Substitutions in a nanobody against a molybdopterin synthase subunit

The target is the molybdopterin synthase sulfur carrier subunit from Actinomycetes.

Target sequence: MKTVQTTETAVVTLTVRYFAAAKAAAGTAEEQLEVPAGATIDEALAAARSRHDTEFARVLERCSFLLDEVAVRDKSQVVHEGATLDVLPPFAGG

Starting nanobody, numbered sequentially rather than by an antibody scheme: QVQLVESGGGSVQAGGSLRLSCAASGKTLGSYIIGWFRQAPGKEREGVAALIPILGRTYYADSVKGRFTVSLDNAKNTVYLQMNSLKPEDTALYYCAAVDIKNWGGDGPEAFDYWGQGTQVTVSA

Co-folded model of the target and the binder:
């Protein structure tokens, strides 16, 4: 009988970086998040929302994102260990 | 260390067109936010248009929407502002400005680290 030992990483860790209005709403320029292995960008964003207040959630709804400096078109994309997720609010104009 | 040089300004009659250029050197602009600003005599500098190349997004002031178009030529590392249907109210000194997206902290002129010296646009009635 063959025994397969799988050491599954229960979580992966990503760095979330916040810019402009998103930084103000988050209260920090960046933070580390732990999410289950296999989590999507949407699920990572839900984890971020749970750590912040209602204003942050409102700001986040209007943001665009980069994953490892590549624009995100599909938030069902899975985040990998060590990924960087940049949170970019819309340009409000000047 | 980004240096920006505007060109393409001049005098034109109302209804005319001009294309401004902003040539960048030192760094490629693909990871920057690029803005066009203008300042008329006796007025404060105002944002006209902005481009975030990595997101494929552009922004325009209401006063120029539908008339002005901003674009980037990556090969030439040059940003353009195409200005159509010009009005006397568009008369101003036009500046391009840039900030690395990683340093982006706001939308006003104070948020931009690099500036050109400006190019004059004069629109006569």
């Amino acid at each position: 009988m063959k025994t397969v030992q799988t050491t599954e990483t229960a979580v992966v860790t990503l760095t979330v970086r916040y810019f402009a209005a998103a930084k103000a709403a988050a209260g920090t320029a960046e933070e580390q998040l732990e999410v289950p292995a296999g989590a999507t960008i949407d699920e990572a964003l839900a984890a971020a929302r749970s750590r912040h207040d209602t204003e942050f959630a409102r700001v986040l709804e209007r943001c665009s994102f980069l994953l490892d400096e590549v624009a995100v078109r599909d938030k069902s994309q899975v985040v990998h260990e060590g990924a960087t997720l940049d949170v970019l609010p819309p340009f409000a104009g000047g | 260390q980004v240096q920006l040089v505007e060109s393409g300004g001049g005098s034109v009659q109302a209804g005319g067109s001009l294309r401004l250029s902003c040539a960048a050197s030192g760094k490629t602009l693909g990871s920057y936010i690029i803005g066009w600003f203008r300042q008329a005599p006796g007025k404060e500098r105002e944002g006209v248009a902005a481009l975030i190349p990595i997101l494929g997004r552009t922004y325009y002031a209401d006063s120029v929407k539908g008339r002005f178009t901003v674009s980037l030529d990556n090969a030439k590392n040059t940003v353009y502002l195409q200005m159509n249907s010009l009005k006397p109210e568009d008369t101003a000194l036009y500046y391009c400005a840039a900030v690395d997206i990683k340093n982006w902290g706001g939308d006003g002129p104070e948020a931009f680290d690099y500036w050109g010296q400006g190019t004059q646009v004069t629109v006569s009635a």

All structures and binding changes described here are computational predictions, not experimental observations.

Is p.Tyr59Leu an upgrade over the starting design for binding?

Result: No, it's a predicted downgrade. Tyr59, in the binder's CDR2, rests against the target's Pro90 and Phe91. The leucine cannot be placed with confidence, so its contacts offer no explanation. The starting design remains the running best.

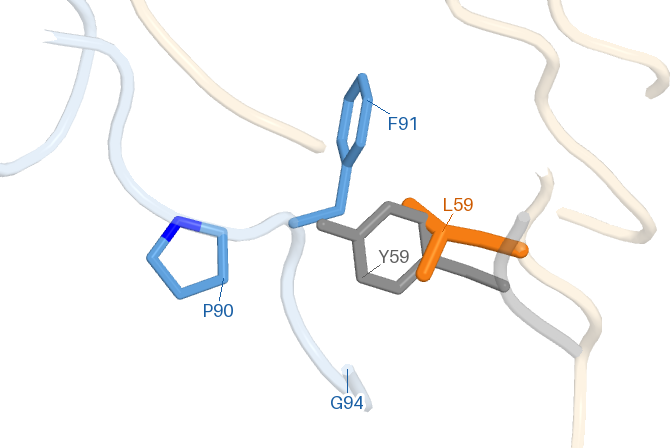
The p.Tyr59Leu substitution, with the old side chain in gray, the new one in orange and target residues Pro90, Phe91 and Gly94 in blue. The close-ups each come from a single predicted structure, whose polar contacts are dashed; some don't hold up in repeat predictions, and the text doesn't count them.

Is the p.Tyr59Ile mutant an improvement over the running best for binding the target?

Result: No, it's a computed step backward. Isoleucine still meets the target's Phe91 but loses Pro90. A shorter aliphatic side chain probably cannot cover this loop as the tyrosine ring does.

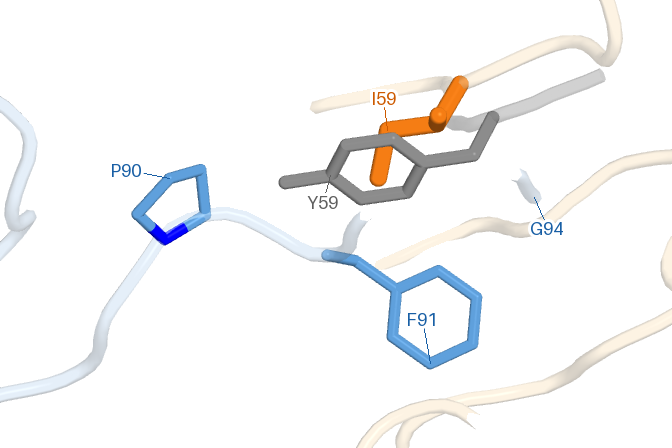
The p.Tyr59Ile substitution beside target residues Pro90, Phe91 and Gly94.

Does p.Gly56Asp + p.Arg57Glu help or harm binding?

Result: It helps, in the prediction, and both substitutions are carried forward. In CDR2, position 56 has no lasting target contact before or after, and Glu57 hydrogen-bonds to the target's Ser64 as arginine did. Elsewhere, binder Ile33 gains target Phe91, binder Tyr59 trades Pro90 for Ala92 and Gly93, and binder Asp107 stops packing against Ala92. The more acidic loop may seat the target's C-terminal tail better, but neither substitution can be credited alone.

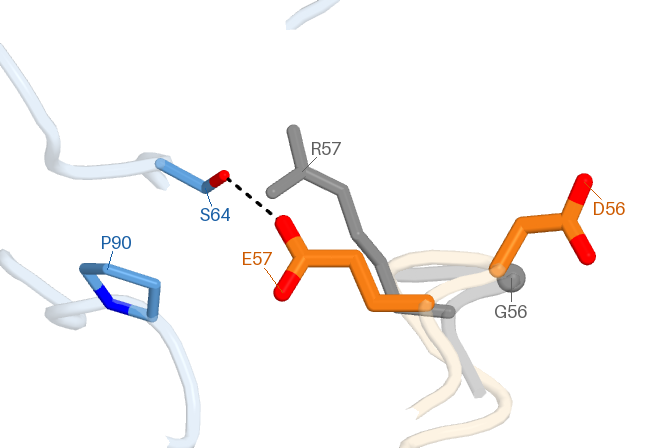
The p.Gly56Asp + p.Arg57Glu pair with target residues Ser64 and Pro90.

Does p.Gly105Glu disrupt the binder's association with the target?

Result: No, association is predicted to be promoted. Gly105 in CDR3 only grazes the target's Ala20, whereas glutamate reaches Lys23 on a target helix and forms a salt bridge. That charge pairing is the likely source of the gain, and Glu105 joins the running best.

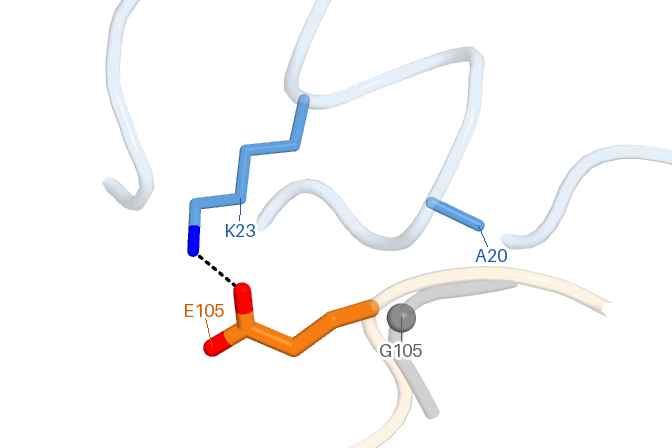
The p.Gly105Glu substitution with target residues Ala20 and Lys23.

Is p.Ile33Glu + p.Ile52Met an upgrade over the running best?

Result: No, it's modelled as a downgrade. Glu33 in CDR1 keeps isoleucine's contact with the target's Phe91, and Met52 in CDR2 turns a faint touch on that ring into packing. However, binder Ile101 loses target Leu88, and binder Asp107 loses both Phe91 and its hydrogen bond to the Ala92 backbone. A charge against a hydrophobic ring may be costly, though the methionine could also be responsible.

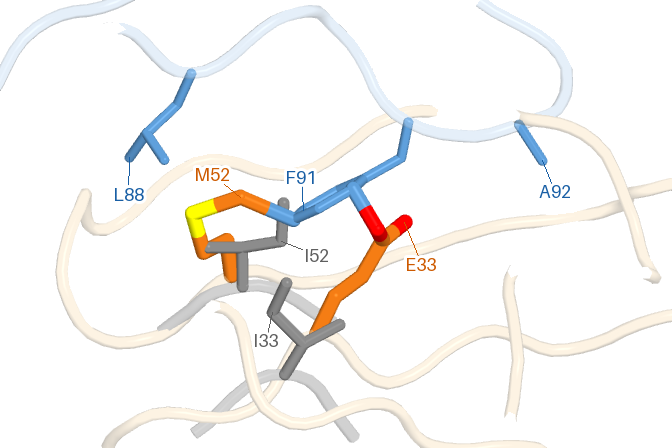
The p.Ile33Glu + p.Ile52Met pair with target residues Leu88, Phe91 and Ala92.

Is the p.Leu55Ser + p.Lys102Val mutant an improvement for binding the target?

Result: No, it's a large predicted step backward. Leu55 in CDR2 sits against the target's Ser64 and Leu88, while serine only skims these, Leu66 and Ala71. In CDR3, Lys102 lightly touches the target's Arg17, Phe19 and Glu69 in this comparison, and valine just brushes Arg17 and Phe19. Lost nonpolar packing at 55 is a plausible cause, but the two effects are not separated.

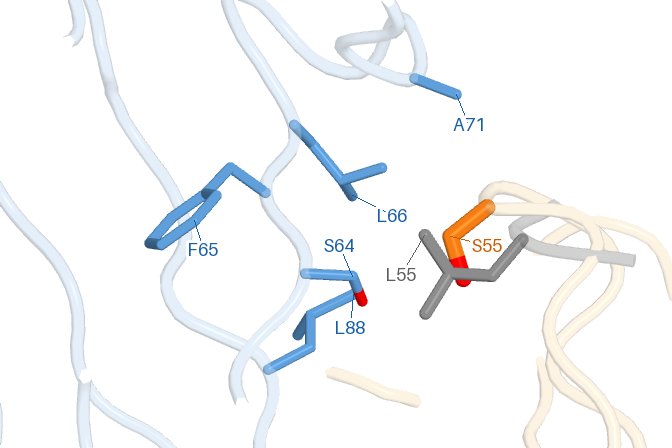
The p.Leu55Ser substitution among target residues Ser64, Phe65, Leu66, Ala71 and Leu88.

Put plainly, does p.Leu55Val help or harm binding?

Result: It helps, by the computation, and Val55 is kept. Valine stays against the target's Ser64 but gives up leucine's contact with Leu88 here, so the contacts alone do not explain the gain. A compact side chain that is still nonpolar may fit more easily against these strands.

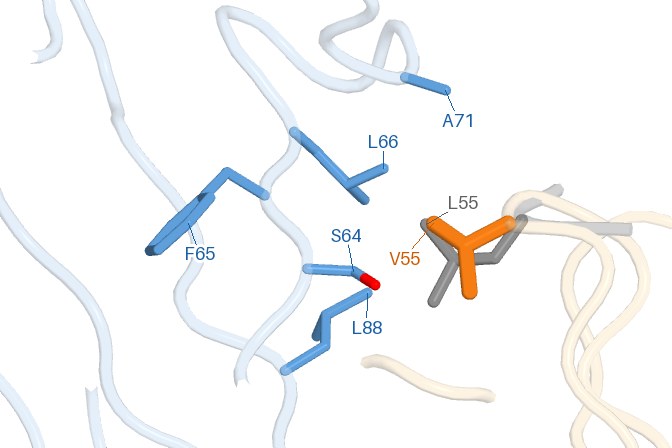
The p.Leu55Val substitution among target residues Ser64, Phe65, Leu66, Ala71 and Leu88.

Does p.Ile101Leu disrupt association with the target?

Result: No, predicted association is essentially unaffected. Either isomer at this CDR3 position lies against the target's Leu88, suggesting that hydrophobic character matters more than where the side chain branches. The running best keeps Ile101.

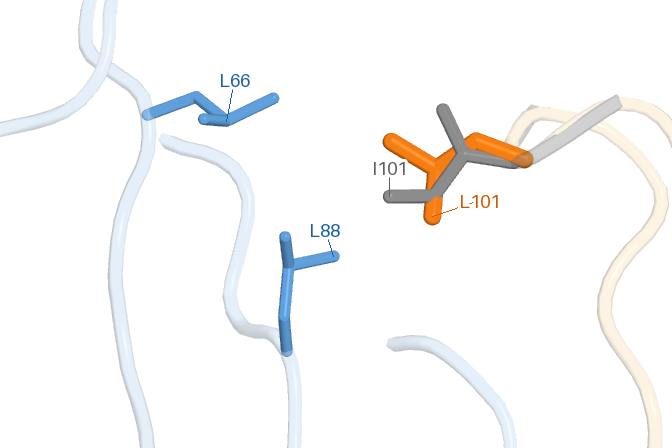
The p.Ile101Leu substitution next to target residues Leu66 and Leu88.

Is p.Asp107Gly an upgrade for binding?

Result: No, it's a major computed downgrade. Asp107 in CDR3 packs against the target's Phe91 and Gly93 and hydrogen-bonds to the backbone of Ala92 and Gly93. Glycine leaves only glancing contacts, and binder Tyr59 also loses Ala92. The tip of the target's tail offers little besides backbone, so a carboxylate that accepts hydrogen bonds seems well suited to holding it.

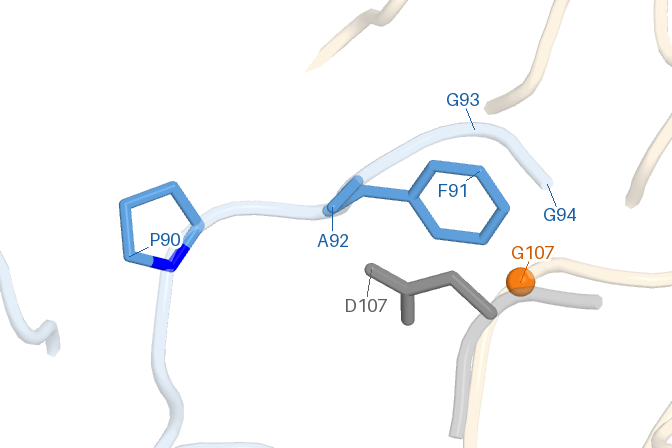
The p.Asp107Gly substitution along target residues Pro90 to Gly94.

Does the p.Glu57Ala + p.Tyr59His mutant improve on the running best?

Result: No, modelled binding takes a step backward. Ala57 cannot make glutamate's hydrogen bond to the target's Ser64. His59 keeps the target's Phe91 and Ala92 and adds a hydrogen bond to the Phe91 backbone, but no longer covers Gly93. Either loss could outweigh the new bond.

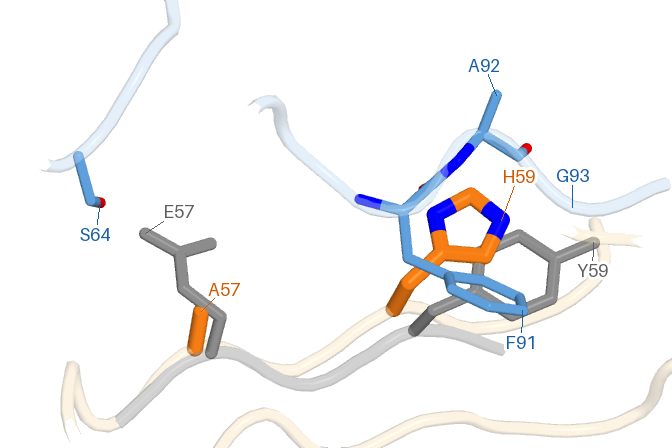
The p.Glu57Ala + p.Tyr59His pair with target residues Ser64, Phe91, Ala92 and Gly93.

Does p.Ala50Met help or harm the binder's hold on the target?

Result: It harms predicted binding greatly. Both side chains at this CDR2 position contact the target's Phe91. With methionine, though, binder Ile33 loses that ring and binder Tyr59 shifts from Ala92 and Gly93 to Pro90. The extra bulk probably displaces the tail, and a new contact between binder Val55 and target Leu66 does not compensate.

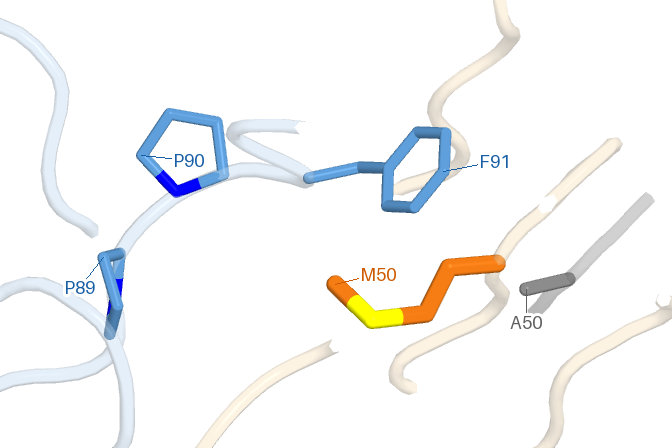
The p.Ala50Met substitution with target residues Pro89, Pro90 and Phe91.

Does p.Tyr59Asn disrupt the binder's association with the target?

Result: Yes, association is predicted to be severely disrupted. Asparagine still touches the target's Phe91 and hydrogen-bonds to its backbone, but tyrosine's packing against Ala92 and Gly93 disappears. An added hydrogen bond appears to be a poor exchange for a broad aromatic surface.

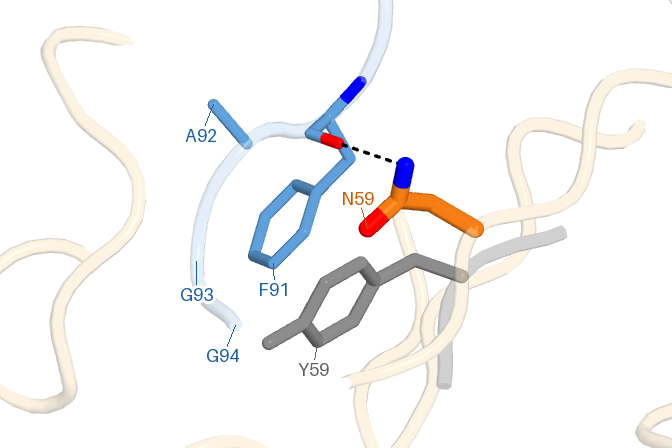
The p.Tyr59Asn substitution along target residues Phe91 to Gly94.

Is p.Ala50Leu an upgrade over the running best?

Result: No, it's a steep predicted downgrade. Leucine retains alanine's contact with the target's Phe91, but binder Ile33 again loses the ring, and binder Tyr59 again swaps Ala92 and Gly93 for Pro90. The same rearrangement with two larger residues suggests that position 50 must stay small to leave room for Phe91.

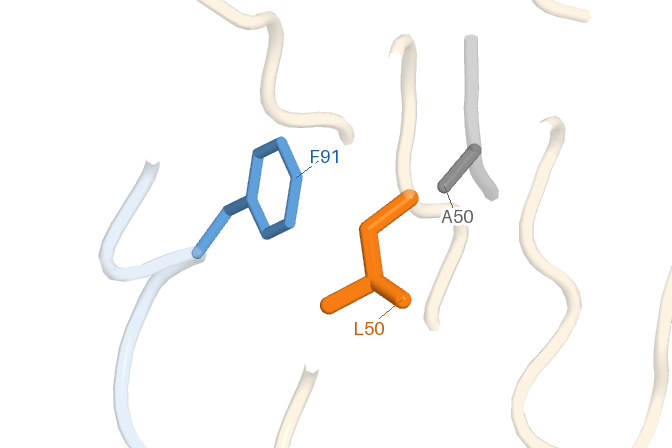
The p.Ala50Leu substitution beside target residue Phe91.

Is the p.Glu105Asp mutant an improvement for binding the target?

Result: No, it's computed to be on par. The shorter aspartate preserves the salt bridge to the target's Lys23, so charge seems to count for more than exact reach. Glu105 stays.

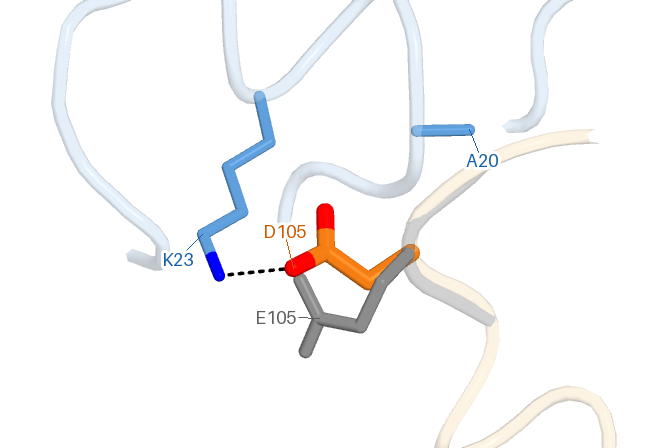
The p.Glu105Asp substitution with target residues Ala20 and Lys23.

In plain terms, does p.Val55Gln help or harm binding?

Result: It harms modelled binding substantially. Where valine packs against the target's Ser64, glutamine hydrogen-bonds to it and reaches Leu88. Binder Ile52 also gains packing with target Phe91, and binder Glu57 bonds to that residue's backbone. These added contacts do not explain the decline. One possibility is that removing water from a polar amide costs more here than its bond repays.

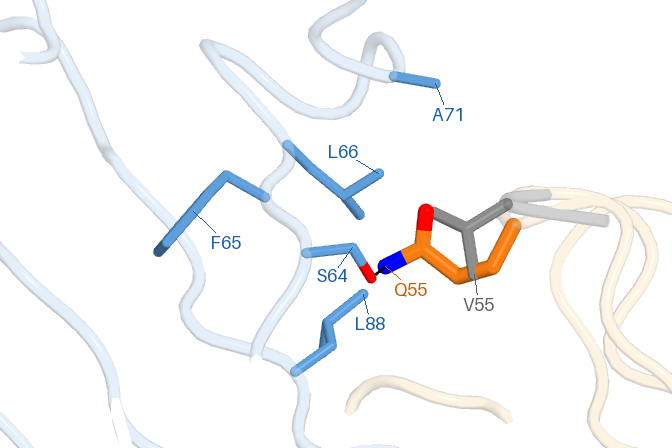
The p.Val55Gln substitution among target residues Ser64, Phe65, Leu66, Ala71 and Leu88.

Does p.Ile101Val + p.Lys102Leu disrupt association with the target?

Result: No, association is expected to be promoted, and both substitutions enter the running best. Val101 maintains the contact with the target's Leu88. Lys102, which in this comparison forms a salt bridge with the target's Glu69, gives way to a leucine lying against Phe19 and Glu69. Covering an aromatic side chain may be worth more than that charge pair, although neither substitution is tested alone.

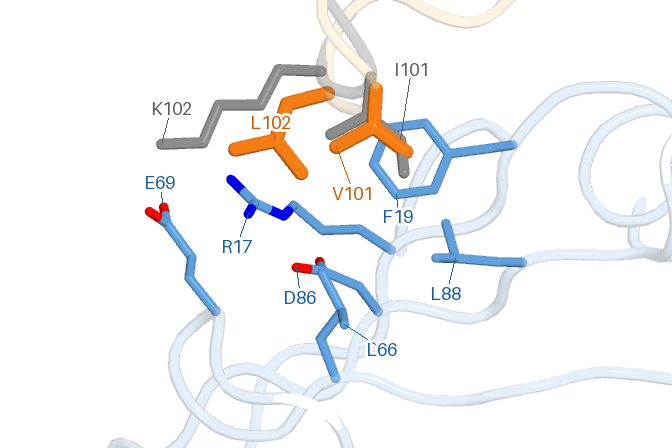
The p.Ile101Val + p.Lys102Leu pair with target residues Arg17, Phe19, Leu66, Glu69, Asp86 and Leu88.

Is p.Gly106Thr + p.Asp107Thr an upgrade for binding?

Result: No, it's a large downgrade in the prediction. CDR3 position 106 hardly meets the target's Ala20 either way. Thr107 loses aspartate's packing and hydrogen bonds along the tail, merely brushing Ala92, and binder Trp104 loses target Phe19. The resemblance to p.Asp107Gly points to position 107, though replacing Gly106 may also strain the loop.

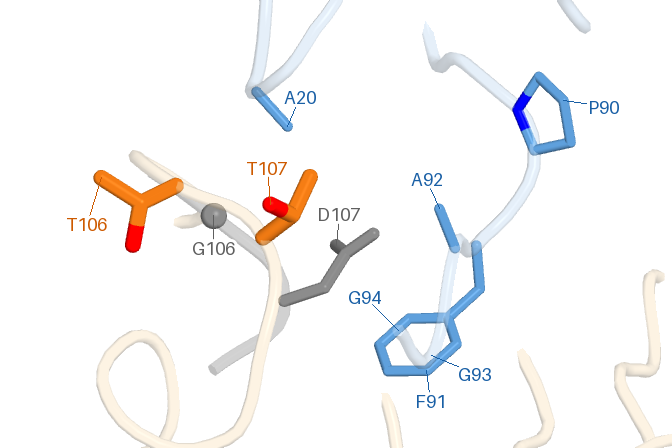
The p.Gly106Thr + p.Asp107Thr pair with target residues Ala20 and Pro90 to Gly94.

Is the p.Tyr59Leu + p.Gly108Ser mutant an improvement over the running best?

Result: No, it's a big step backward in computed binding. Leu59 contacts the target's Pro90 and Phe91 but gives up Ala92 and Gly93. In CDR3, Ser108 loses glycine's faint touch on target Gly94. Binder Leu102 and Trp104 both come away from target Phe19, and Trp104 loses its backbone hydrogen bond with Ala20. The decline fits the other Tyr59 replacements, but serine may share the blame.

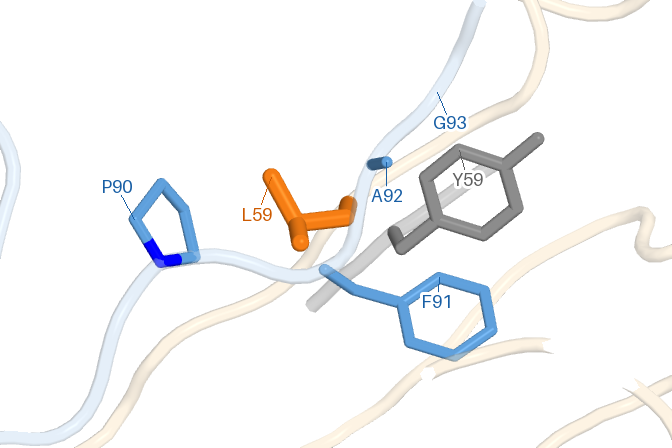
The p.Tyr59Leu substitution along target residues Pro90 to Gly93.

The best design overall carries p.Leu55Val + p.Gly56Asp + p.Arg57Glu + p.Ile101Val + p.Lys102Leu + p.Gly105Glu. It is predicted to bind far better than the starting design, and its interface is modelled with confidence.

Final sequence: QVQLVESGGGSVQAGGSLRLSCAASGKTLGSYIIGWFRQAPGKEREGVAALIPIVDETYYADSVKGRFTVSLDNAKNTVYLQMNSLKPEDTALYYCAAVDVLNWEGDGPEAFDYWGQGTQVTVSA

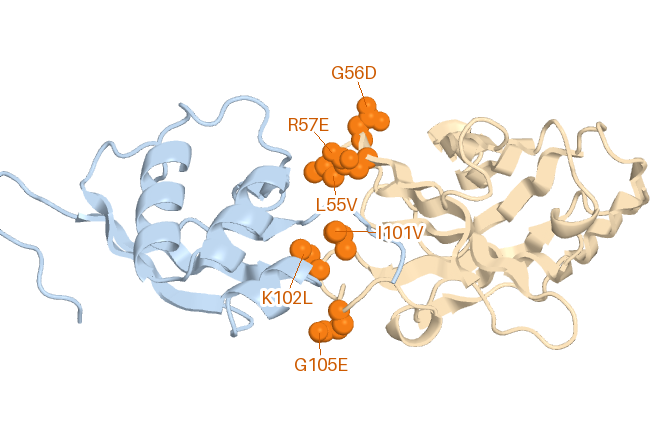
The whole final complex, with the target in pale blue, the binder in pale orange and the side chains that differ from the start as orange spheres.

What does this target want from a binder? The predictions favor a close fit around its C-terminal tail, where Phe91 is surrounded by the binder's Ile33, Ala50, Tyr59, Trp104, Asp107 and Phe112. They favor a small residue at 50, tyrosine at 59 to lie along the tail, and aspartate at 107 to hydrogen-bond to its backbone. Trp104, never substituted, also spans the target's Phe19, Ala20, Leu88 and Pro89 and pairs with the Ala20 backbone.

Over the target's strands, where binder Ile54 meets Leu66, the predictions favor nonpolar side chains: valine at 55, an aliphatic residue at 101 against Leu88, and leucine at 102 against Phe19, the last supported only together with Val101. They also favor either acidic residue at 105, opposite the target's Lys23, and Asp56 with Glu57 as a pair.

The changes to avoid are added bulk at 50, a polar residue at 55, replacement of Tyr59 or Asp107 and, less certainly, a charge at 33. Extra contacts are no guarantee, since several mutants gain a hydrogen bond and are still predicted to bind less well.